# Swaps in a nanobody directed at a Williamsia cupin

The target was a quercetin dioxygenase-like cupin family protein from Williamsia.

Target sequence: MHIVRSSIDTAKGPKDWFTGDVYIDAVAAAPAPSRVSANLVHFMPGARTHWHRHALSQSVFVTEGVGLCQRRGGPVEVIRPGDRVLFEANEEHWHGAAPTRLMVHLAINEADDDNAAVEWLSPVTDDEYNQA

Starting nanobody, numbered sequentially along the chain: QVQLQESGGGSVQAGGSLKLSCAASGRTYSINAMGWFRQAPGQDREFVATIRINGGTKYADSVKGRFTISRDNAKNTGYLQMNSLKPEDTAVYYCAASIIDGGSSPGFYQYWGQGTQVTVSS

Predicted starting complex, target first:
């Protein structure tokens, strides 16, 4: 049993993956044979991921604020605290905060046998983002 | 806070091998990935390799098949085994640590070592 205290450092989300300001608190990362990681992701108003996909699914649980998400070819959906989103394997998607509200969510990711990282795609343009 | 200290740098002839070490101290329980970058004079830092706490690895194309990254989680130490060294591998090698994930961009890493020189002569 290992207790990780709440005084851990916060990471700034890299611009390679995010538009706008995003801050990340690590929640879980375990050595092999575990493949699960979890992060608490803080999106400032208007901030969002780039389009991306995982080899396996990603689960998102909203804890604060008002979020937006979209699968490729679908509508922009509003998500609120208590909502859960399952992004399916290889499903291109993005998620982030609404234009005037922050959003915080827990992200739970599963690595495949190759520890394939997320495949990051293009930024979500303002036109795509504002269709909500 | 996390502190990183590299060792194992030096001079070697082309075709030779070196093993770099990176010892982590401080809040080492927060390290999710350890990586290696290198910088030749007048150039930007170049990604070399990264290893996640779960053992997942990624390599730059220029070193794939020649370099091997590993880590000992009990000792909080990462390693870079460099085989079949070429003059173009000459650089300062930096160890880096990420508290979130390991990527090929410097921006994924919150902590950096001071660097160790690797020189490969022809």
């Amino acid at each position: 049993m290992h207790i990780v205290r709440s005084s851990i450092d916060t990471a700034k989300g890299p611009k390679d993956w995010f538009t706008g300001d995003v801050y990340i608190d690590a929640v879980a990362a375990a050595p092999a044979p575990s493949r699960v990681s979890a992060n608490l992701v803080h999106f400032m108003p208007g901030a969002r991921t780039h389009w991306h996909r995982h080899a396996l699914s990603q689960s998102v649980f909203v804890t604060e604020g008002v979020g937006l998400c979209q699968r490729r070819g679908g509508p922009v959906e509003v998500i609120r605290p208590g909502d859960r989103v399952l992004f399916e394997a290889n499903e291109e998607h993005w998620h982030g905060a609404a234009p005037t509200r922050l959003m915080v969510h827990l992200a739970i990711n599963e690595a495949d046998d190759d520890n394939a990282a997320v495949e990051w795609l293009s930024p979500v343009t303002d036109d795509e983002y504002n269709q909500a | 806070q996390v502190q990183l200290q590299e060792s194992g740098g030096g001079s070697v002839q082309a075709g030779g091998s070196l093993k770099l070490s990176c010892a982590a101290s401080g809040r080492t329980y927060s390290i999710n990935a350890m990586g290696w970058f290198r910088q030749a004079p007048g150039q930007d830092r170049e990604f070399v390799a990264t290893i996640r706490i779960n053992g997942g690895t990624k390599y730059a194309d220029s070193v794939k098949g020649r370099f091997t990254i590993s880590r000992d989680n009990a000792k909080n130490t990462g390693y870079l085994q460099m085989n079949s060294l070429k003059p173009e591998d000459t650089a300062v090698y930096y160890c880096a640590a990420s508290i979130i994930d390991g990527g090929s961009s410097p921006g994924f890493y919150q902590y950096w070592g001071q660097g160790t020189q690797v020189t490969v002569s022809s």

All structures and effects on binding described here were predicted by a model, not measured in a laboratory.

Round 1. Gly56Arg/Ile99Leu altered the starting nanobody at Gly56 in CDR2, which grazed target Asn115, and Ile99 in CDR3, which rested against target Asp9 and Ala11. The modelled interface deteriorated sharply, and both swaps were dropped. No reliable pose emerged to show whether the added bulk and charge or the shifted branching was responsible.

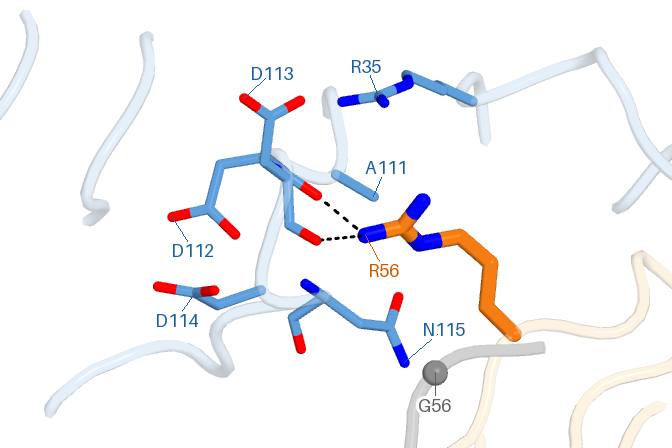
Gly56Arg near target Arg35, Asp113 and Asn115, with the old side chain gray, the new one orange and target residues blue. These views use one predicted model apiece and draw its polar contacts as dashes; the text follows the consensus of the predictions, so the two can differ.

Round 2. Arg27Ala/Ile100Trp replaced a CDR1 arginine that formed a salt bridge with target Asp9 and a hydrogen bond with the target's Ser7 backbone, and a CDR3 isoleucine lying against target Ala11 and Ile24. The pair was predicted to be very damaging. The binder could not be placed confidently; lost polar contacts and crowding by tryptophan were both plausible causes.

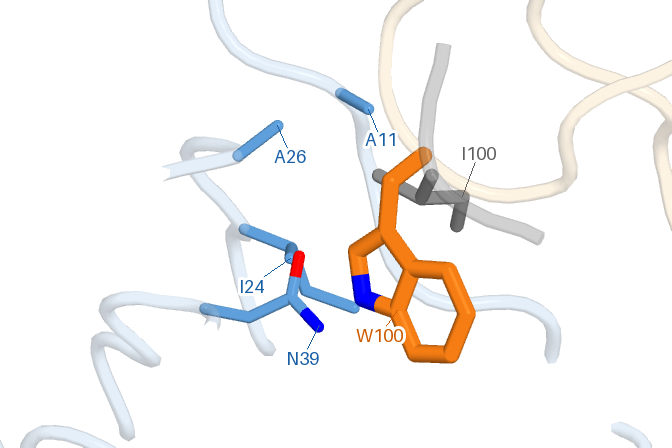
Ile100Trp among target Ala11, Ile24, Ala26 and Asn39.

Round 3. Ile99Asp/Gly107Phe changed two CDR3 residues, the isoleucine against target Asp9 and Ala11 and a glycine brushing target Pro14. By the model, this variant was far less likely to bind. Its pose was uncertain, but the new carboxylate may have repelled target Asp9, or the ring may have lacked room.

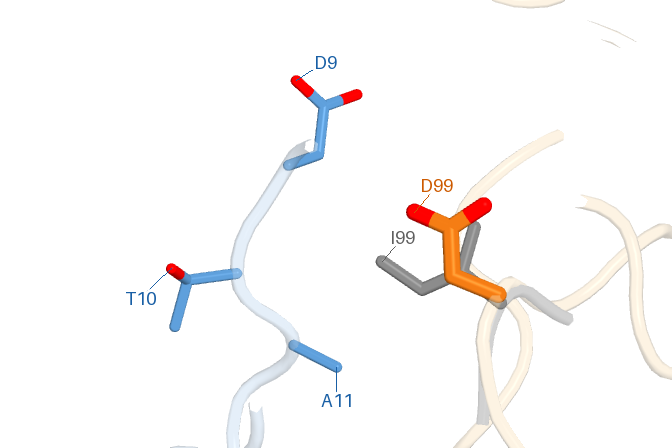
Ile99Asp, laid onto the earlier design's pose, beside target Asp9, Thr10 and Ala11.

Round 4. Arg52Ile/Gly107Ser exchanged a CDR2 arginine, hydrogen-bonded to the backbone of target Asn115, and the glycine near target Pro14. The result was computed to be unfavorable, with no dependable pose. Isoleucine's side chain could not supply that hydrogen bond, which offered one possible explanation.

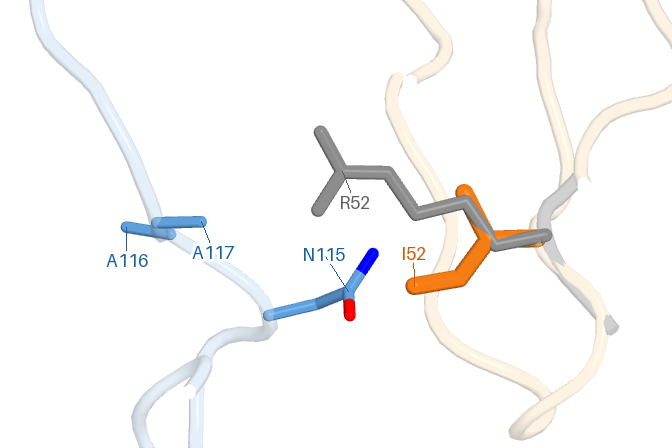
Arg52Ile beside target Asn115, Ala116 and Ala117.

Round 5. Gly55Trp alone enlarged a CDR2 residue in faint contact with target Asn115. It was predicted to impair binding severely, leaving the starting nanobody as the running best. No convincing placement was found; the loop probably needed glycine's small size or backbone freedom.

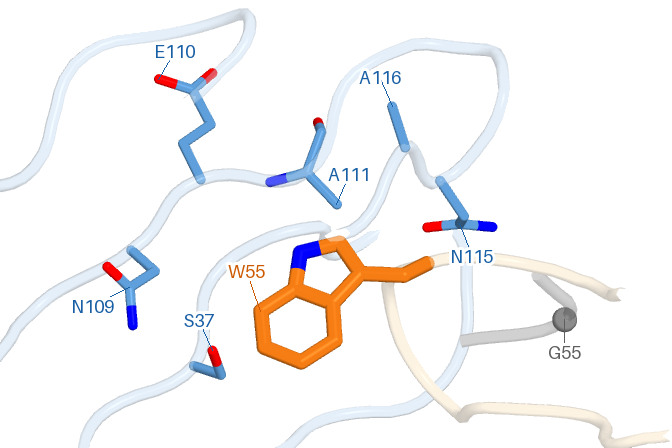
Gly55Trp, laid onto the earlier design's pose, near target Ser37, Ala111 and Asn115.

Round 6. Thr28Asn/Ser30Thr changed two CDR1 residues that had no consistent contact with the target. The modelled interface improved, and this variant became the running best. Asn28 now brushed target Val4, Ser7 and Ile8, and Thr30 grazed target Ala29, while binder Arg27 lost its salt bridge to target Asp9. Such light contacts did not readily explain the gain.

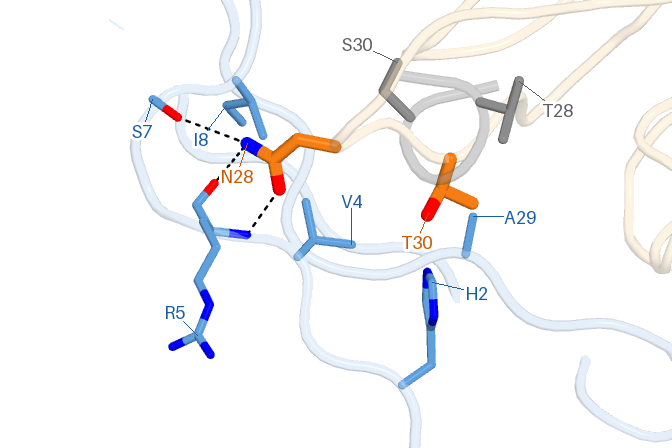
Thr28Asn/Ser30Thr near target Val4, Ser7, Ile8 and Ala29, with the old binder laid onto the new pose.

Round 7. Asn28Gly/Tyr111Leu removed the asparagine skimming target Val4, Ser7 and Ile8, along with a CDR3 tyrosine hydrogen-bonded to target Asp9. The combination was computed to be highly unfavorable and yielded no trustworthy pose. Losing the tyrosine hydroxyl, loosening CDR1 or both could have been the cause.

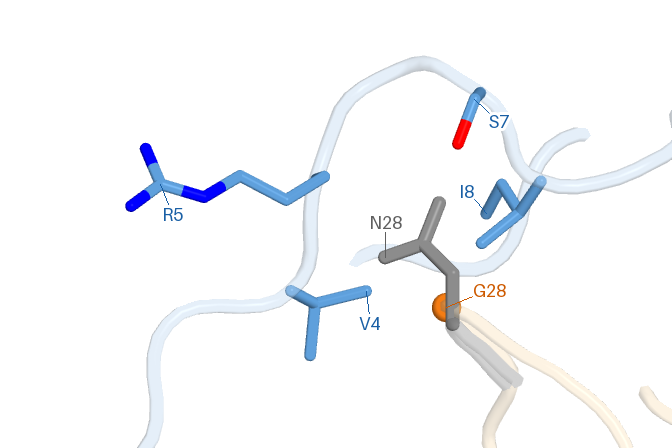
Asn28Gly beside target Val4, Arg5, Ser7 and Ile8.

Round 8. Ile53Val/Gly56Arg shortened the CDR2 isoleucine that covered target Ala29, Ala30 and Pro31, and replaced the glycine next to target Asn115. Binding became much less likely, by the model. The placement was unresolved, though valine may have covered this nonpolar loop less fully, and arginine may have disturbed CDR2.

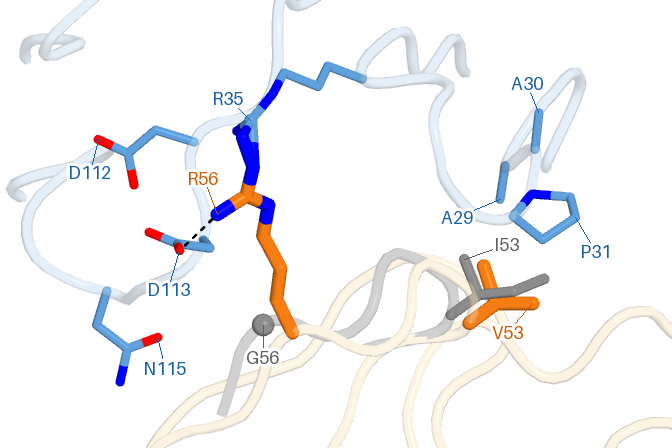
Ile53Val/Gly56Arg with target Ala29, Ala30, Pro31 and Asn115.

Round 9. Ile99Asn/Gly107Ser revisited the isoleucine on target Asp9 and Ala11 and the glycine by target Pro14. The pair was predicted to be advantageous and joined the running best. Asn99 hydrogen-bonded to the backbone of target Asp9, Ser107 lightly touched target Lys12, Pro14 and Asp16, and binder Gln110 gained a hydrogen bond to the backbone of target Thr10. A neutral amide plausibly suited the accessible backbone of this acidic site, although neither swap was tested alone.

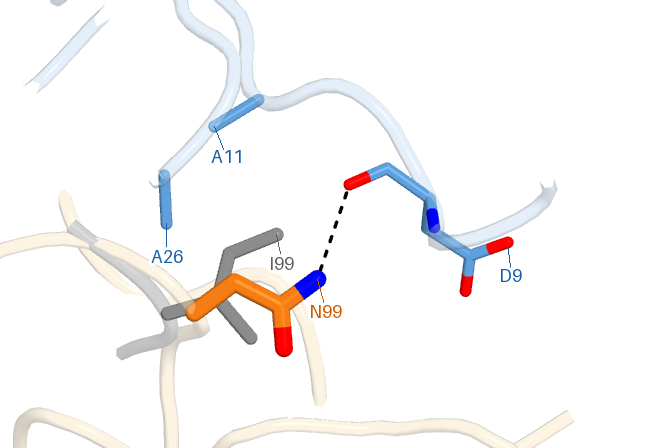
Ile99Asn beside target Asp9, Ala11 and Ala26.

Round 10. Asn28Ala/Arg52Pro replaced an asparagine that by now lay against target Arg5, hydrogen-bonding to its backbone and to target Ser7, and an arginine that only grazed target Ala111 and Asn115. The modelled interface deteriorated greatly. Neither new residue held a contact, and binder Ile53 left target Ala30, although binder Arg27 regained its bond to the target's Ser7 backbone. The missing amide or proline's constraint on CDR2 could have accounted for this.

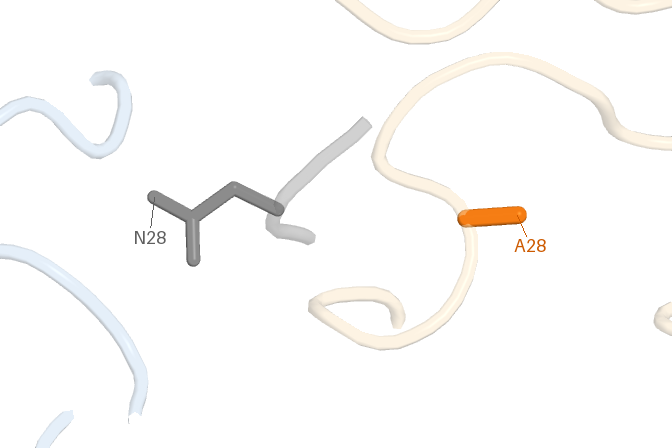
Asn28Ala, with the old binder laid onto the new pose and no target residue near enough to draw.

Round 11. Asn32Met/Phe108Tyr altered a CDR1 asparagine resting on target Ala29 and a CDR3 phenylalanine set against target Pro14 and Trp17. The swaps were predicted to impair binding heavily. Both added bulk that may have fitted poorly, but without a credible pose the cause stayed open.

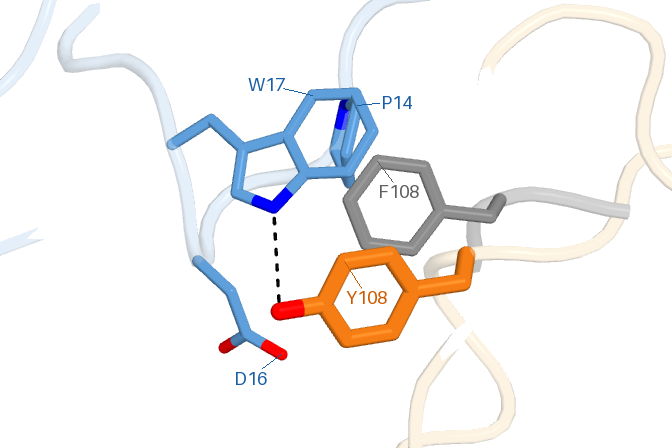
Phe108Tyr beside target Pro14, Asp16 and Trp17.

Round 12. Ile53Phe/Gly56Tyr put aromatic rings in place of the isoleucine on target Ala29, Ala30 and Pro31 and the glycine near target Asn115. This was computed to be unfavorable. Yet Phe53 kept the same partners, Tyr56 leaned on target Asn115, and binder Asn54 and Ile100 gained contact with target Pro31 and Ala26, respectively. The contacts left the decline unexplained.

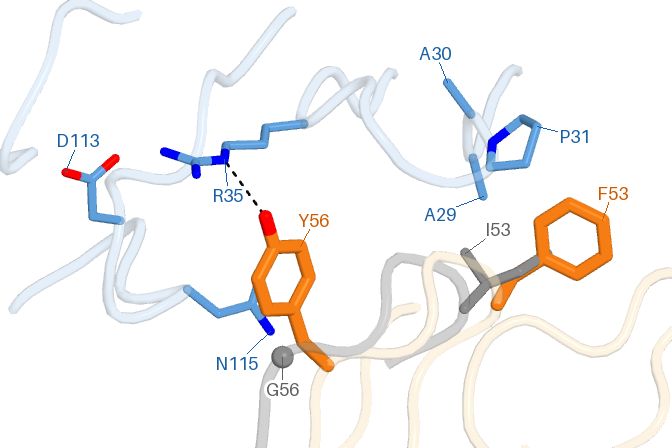
Ile53Phe/Gly56Tyr with target Ala29, Ala30, Pro31 and Asn115.

Round 13. Phe108His changed only the ring lying against target Pro14 and Trp17. It was predicted to improve binding and was carried forward. His108 preserved both contacts and added a hydrogen bond to target Asp16, suggesting that a compact polar ring could serve the nonpolar and acidic parts of this loop together. Elsewhere, binder Asn28 settled against target Val4 and the backbone of binder Asn54 bonded to target Asn115, while binder Gln110 lost its bond to target Thr10.

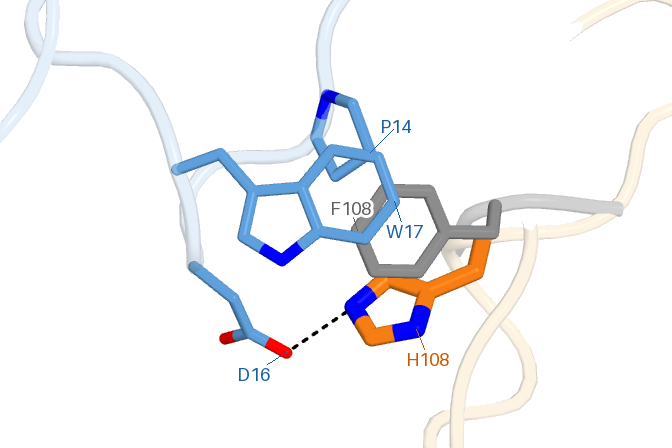
Phe108His beside target Pro14, Asp16 and Trp17.

Round 14. His108Trp enlarged the ring that touched target Pro14 and Trp17 and bonded to target Asp16. The modelled interface deteriorated. Trp108 kept the packing and reached target Trp120 but lost the bond to Asp16, which binder Ser105 and Ser107 engaged instead. Binder Asn28 and Asn54 parted from target Val4 and Asn115, respectively, so the larger ring may have shifted the whole nanobody.

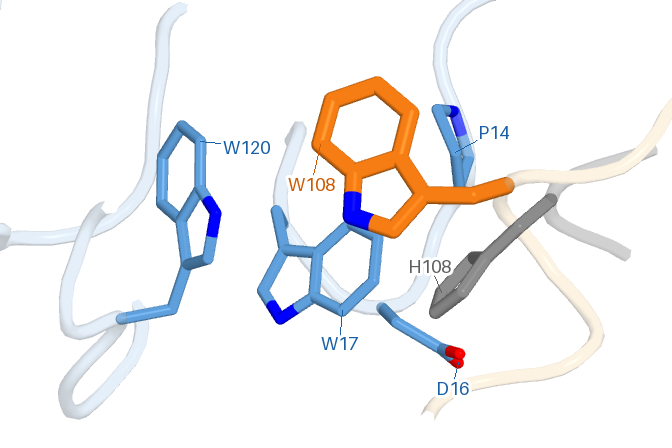
His108Trp among target Pro14, Asp16, Trp17 and Trp120.

Round 15. Asp101Gly removed a CDR3 side chain that only skimmed target Trp17. The swap was predicted to be damaging. Gly101 made no lasting contact, and binder Asn28 lost its hold on target Val4 and Arg5. Aspartate perhaps helped to shape CDR3 and thereby to seat the other loops.

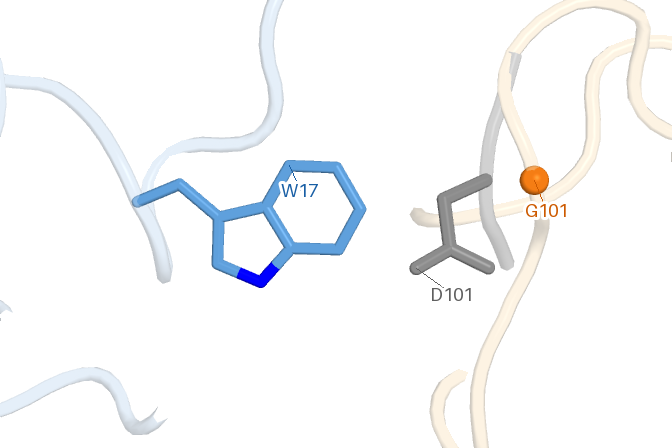
Asp101Gly beside target Trp17.

Round 16. Ser107Val replaced the serine in light contact with target Pro14 and Asp16. By the model, the variant was less likely to bind than the running best. Val107 pressed against target Pro14 and binder Asp101 against target Trp17, but binder Asn99 lost its bond to the target's Asp9 backbone. The branched side chain may have nudged CDR3 out of position.

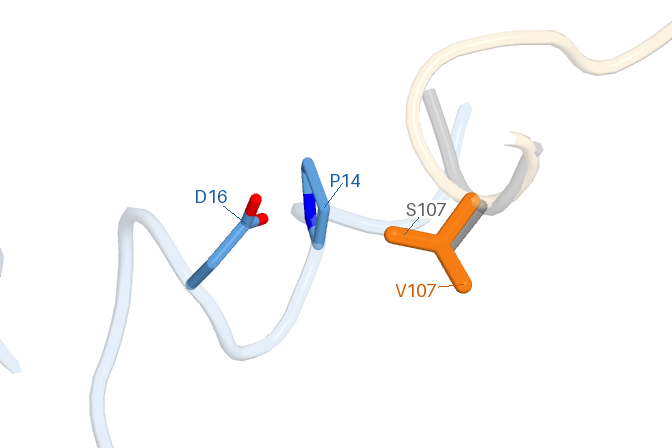
Ser107Val beside target Pro14 and Asp16.

Round 17. Asn28Thr/Gly56Arg exchanged the asparagine engaging target Val4, Arg5 and Ser7 and the glycine bordering target Asn115. The pair was computed to be unfavorable. Arg56 lay against target Asn115 and bonded to its backbone, but Thr28 held no contact, and binder Asn99 lost its bond to target Asp9. These losses apparently outweighed anything the arginine added.

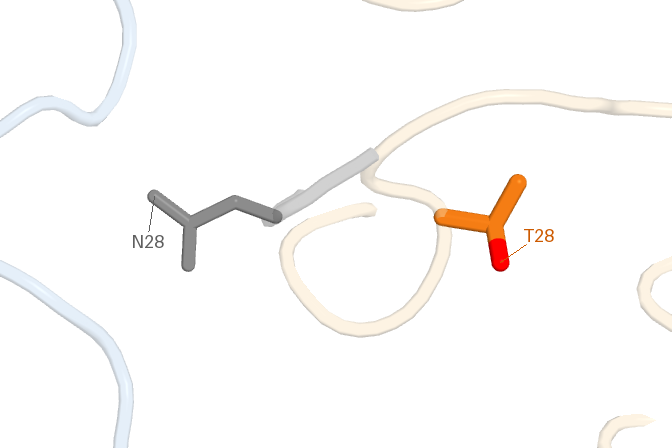
Asn28Thr, with the old binder laid onto the new pose and no target residue near enough to draw.

The best design overall came from round 13 and carried Thr28Asn/Ser30Thr/Ile99Asn/Gly107Ser/Phe108His. By the model, it was far more likely to bind than the starting nanobody, and its interface was predicted with confidence.

Final sequence: QVQLQESGGGSVQAGGSLKLSCAASGRNYTINAMGWFRQAPGQDREFVATIRINGGTKYADSVKGRFTISRDNAKNTGYLQMNSLKPEDTAVYYCAASNIDGGSSPSHYQYWGQGTQVTVSS

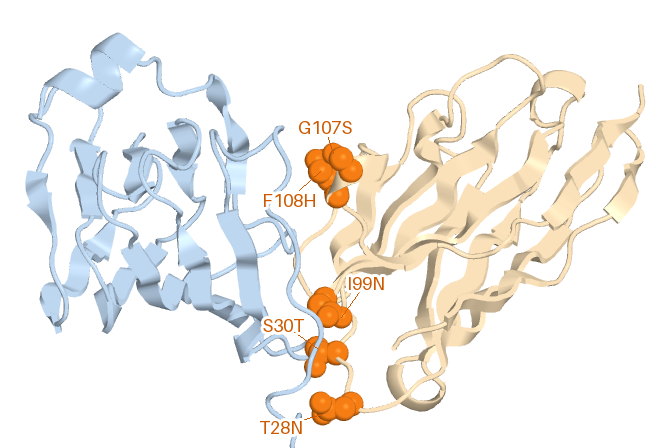
The whole final complex, with the target pale blue, the binder pale orange and side chains that differ from the start as orange spheres.

The predictions favored modestly sized hydrogen-bonding side chains along the target's N-terminal loops: binder Asn28 for target Ser7 and the Arg5 backbone, binder Asn99 and Tyr111 for target Asp9, and binder His108 for target Pro14, Asp16 and Trp17. Of the retained swaps, only the histidine was tested alone, and it was preferred to both phenylalanine and tryptophan. The favored design also kept aliphatic packing, with binder Ile53 on target Ala29 to Pro31 and binder Ile100 on target Ala11 and Ile24, while binder Arg52 and Asn54 held target Asn115.

In the binder, the predictions disfavored tryptophan at 55, glycine at 101 and valine in place of serine at 107. Every variant that enlarged Gly56 or replaced Asn28, Arg52 or Ile53 also fell behind, though always with a second swap present. Extra packing did not by itself improve the modelled interface, particularly when existing hydrogen bonds were lost along the way.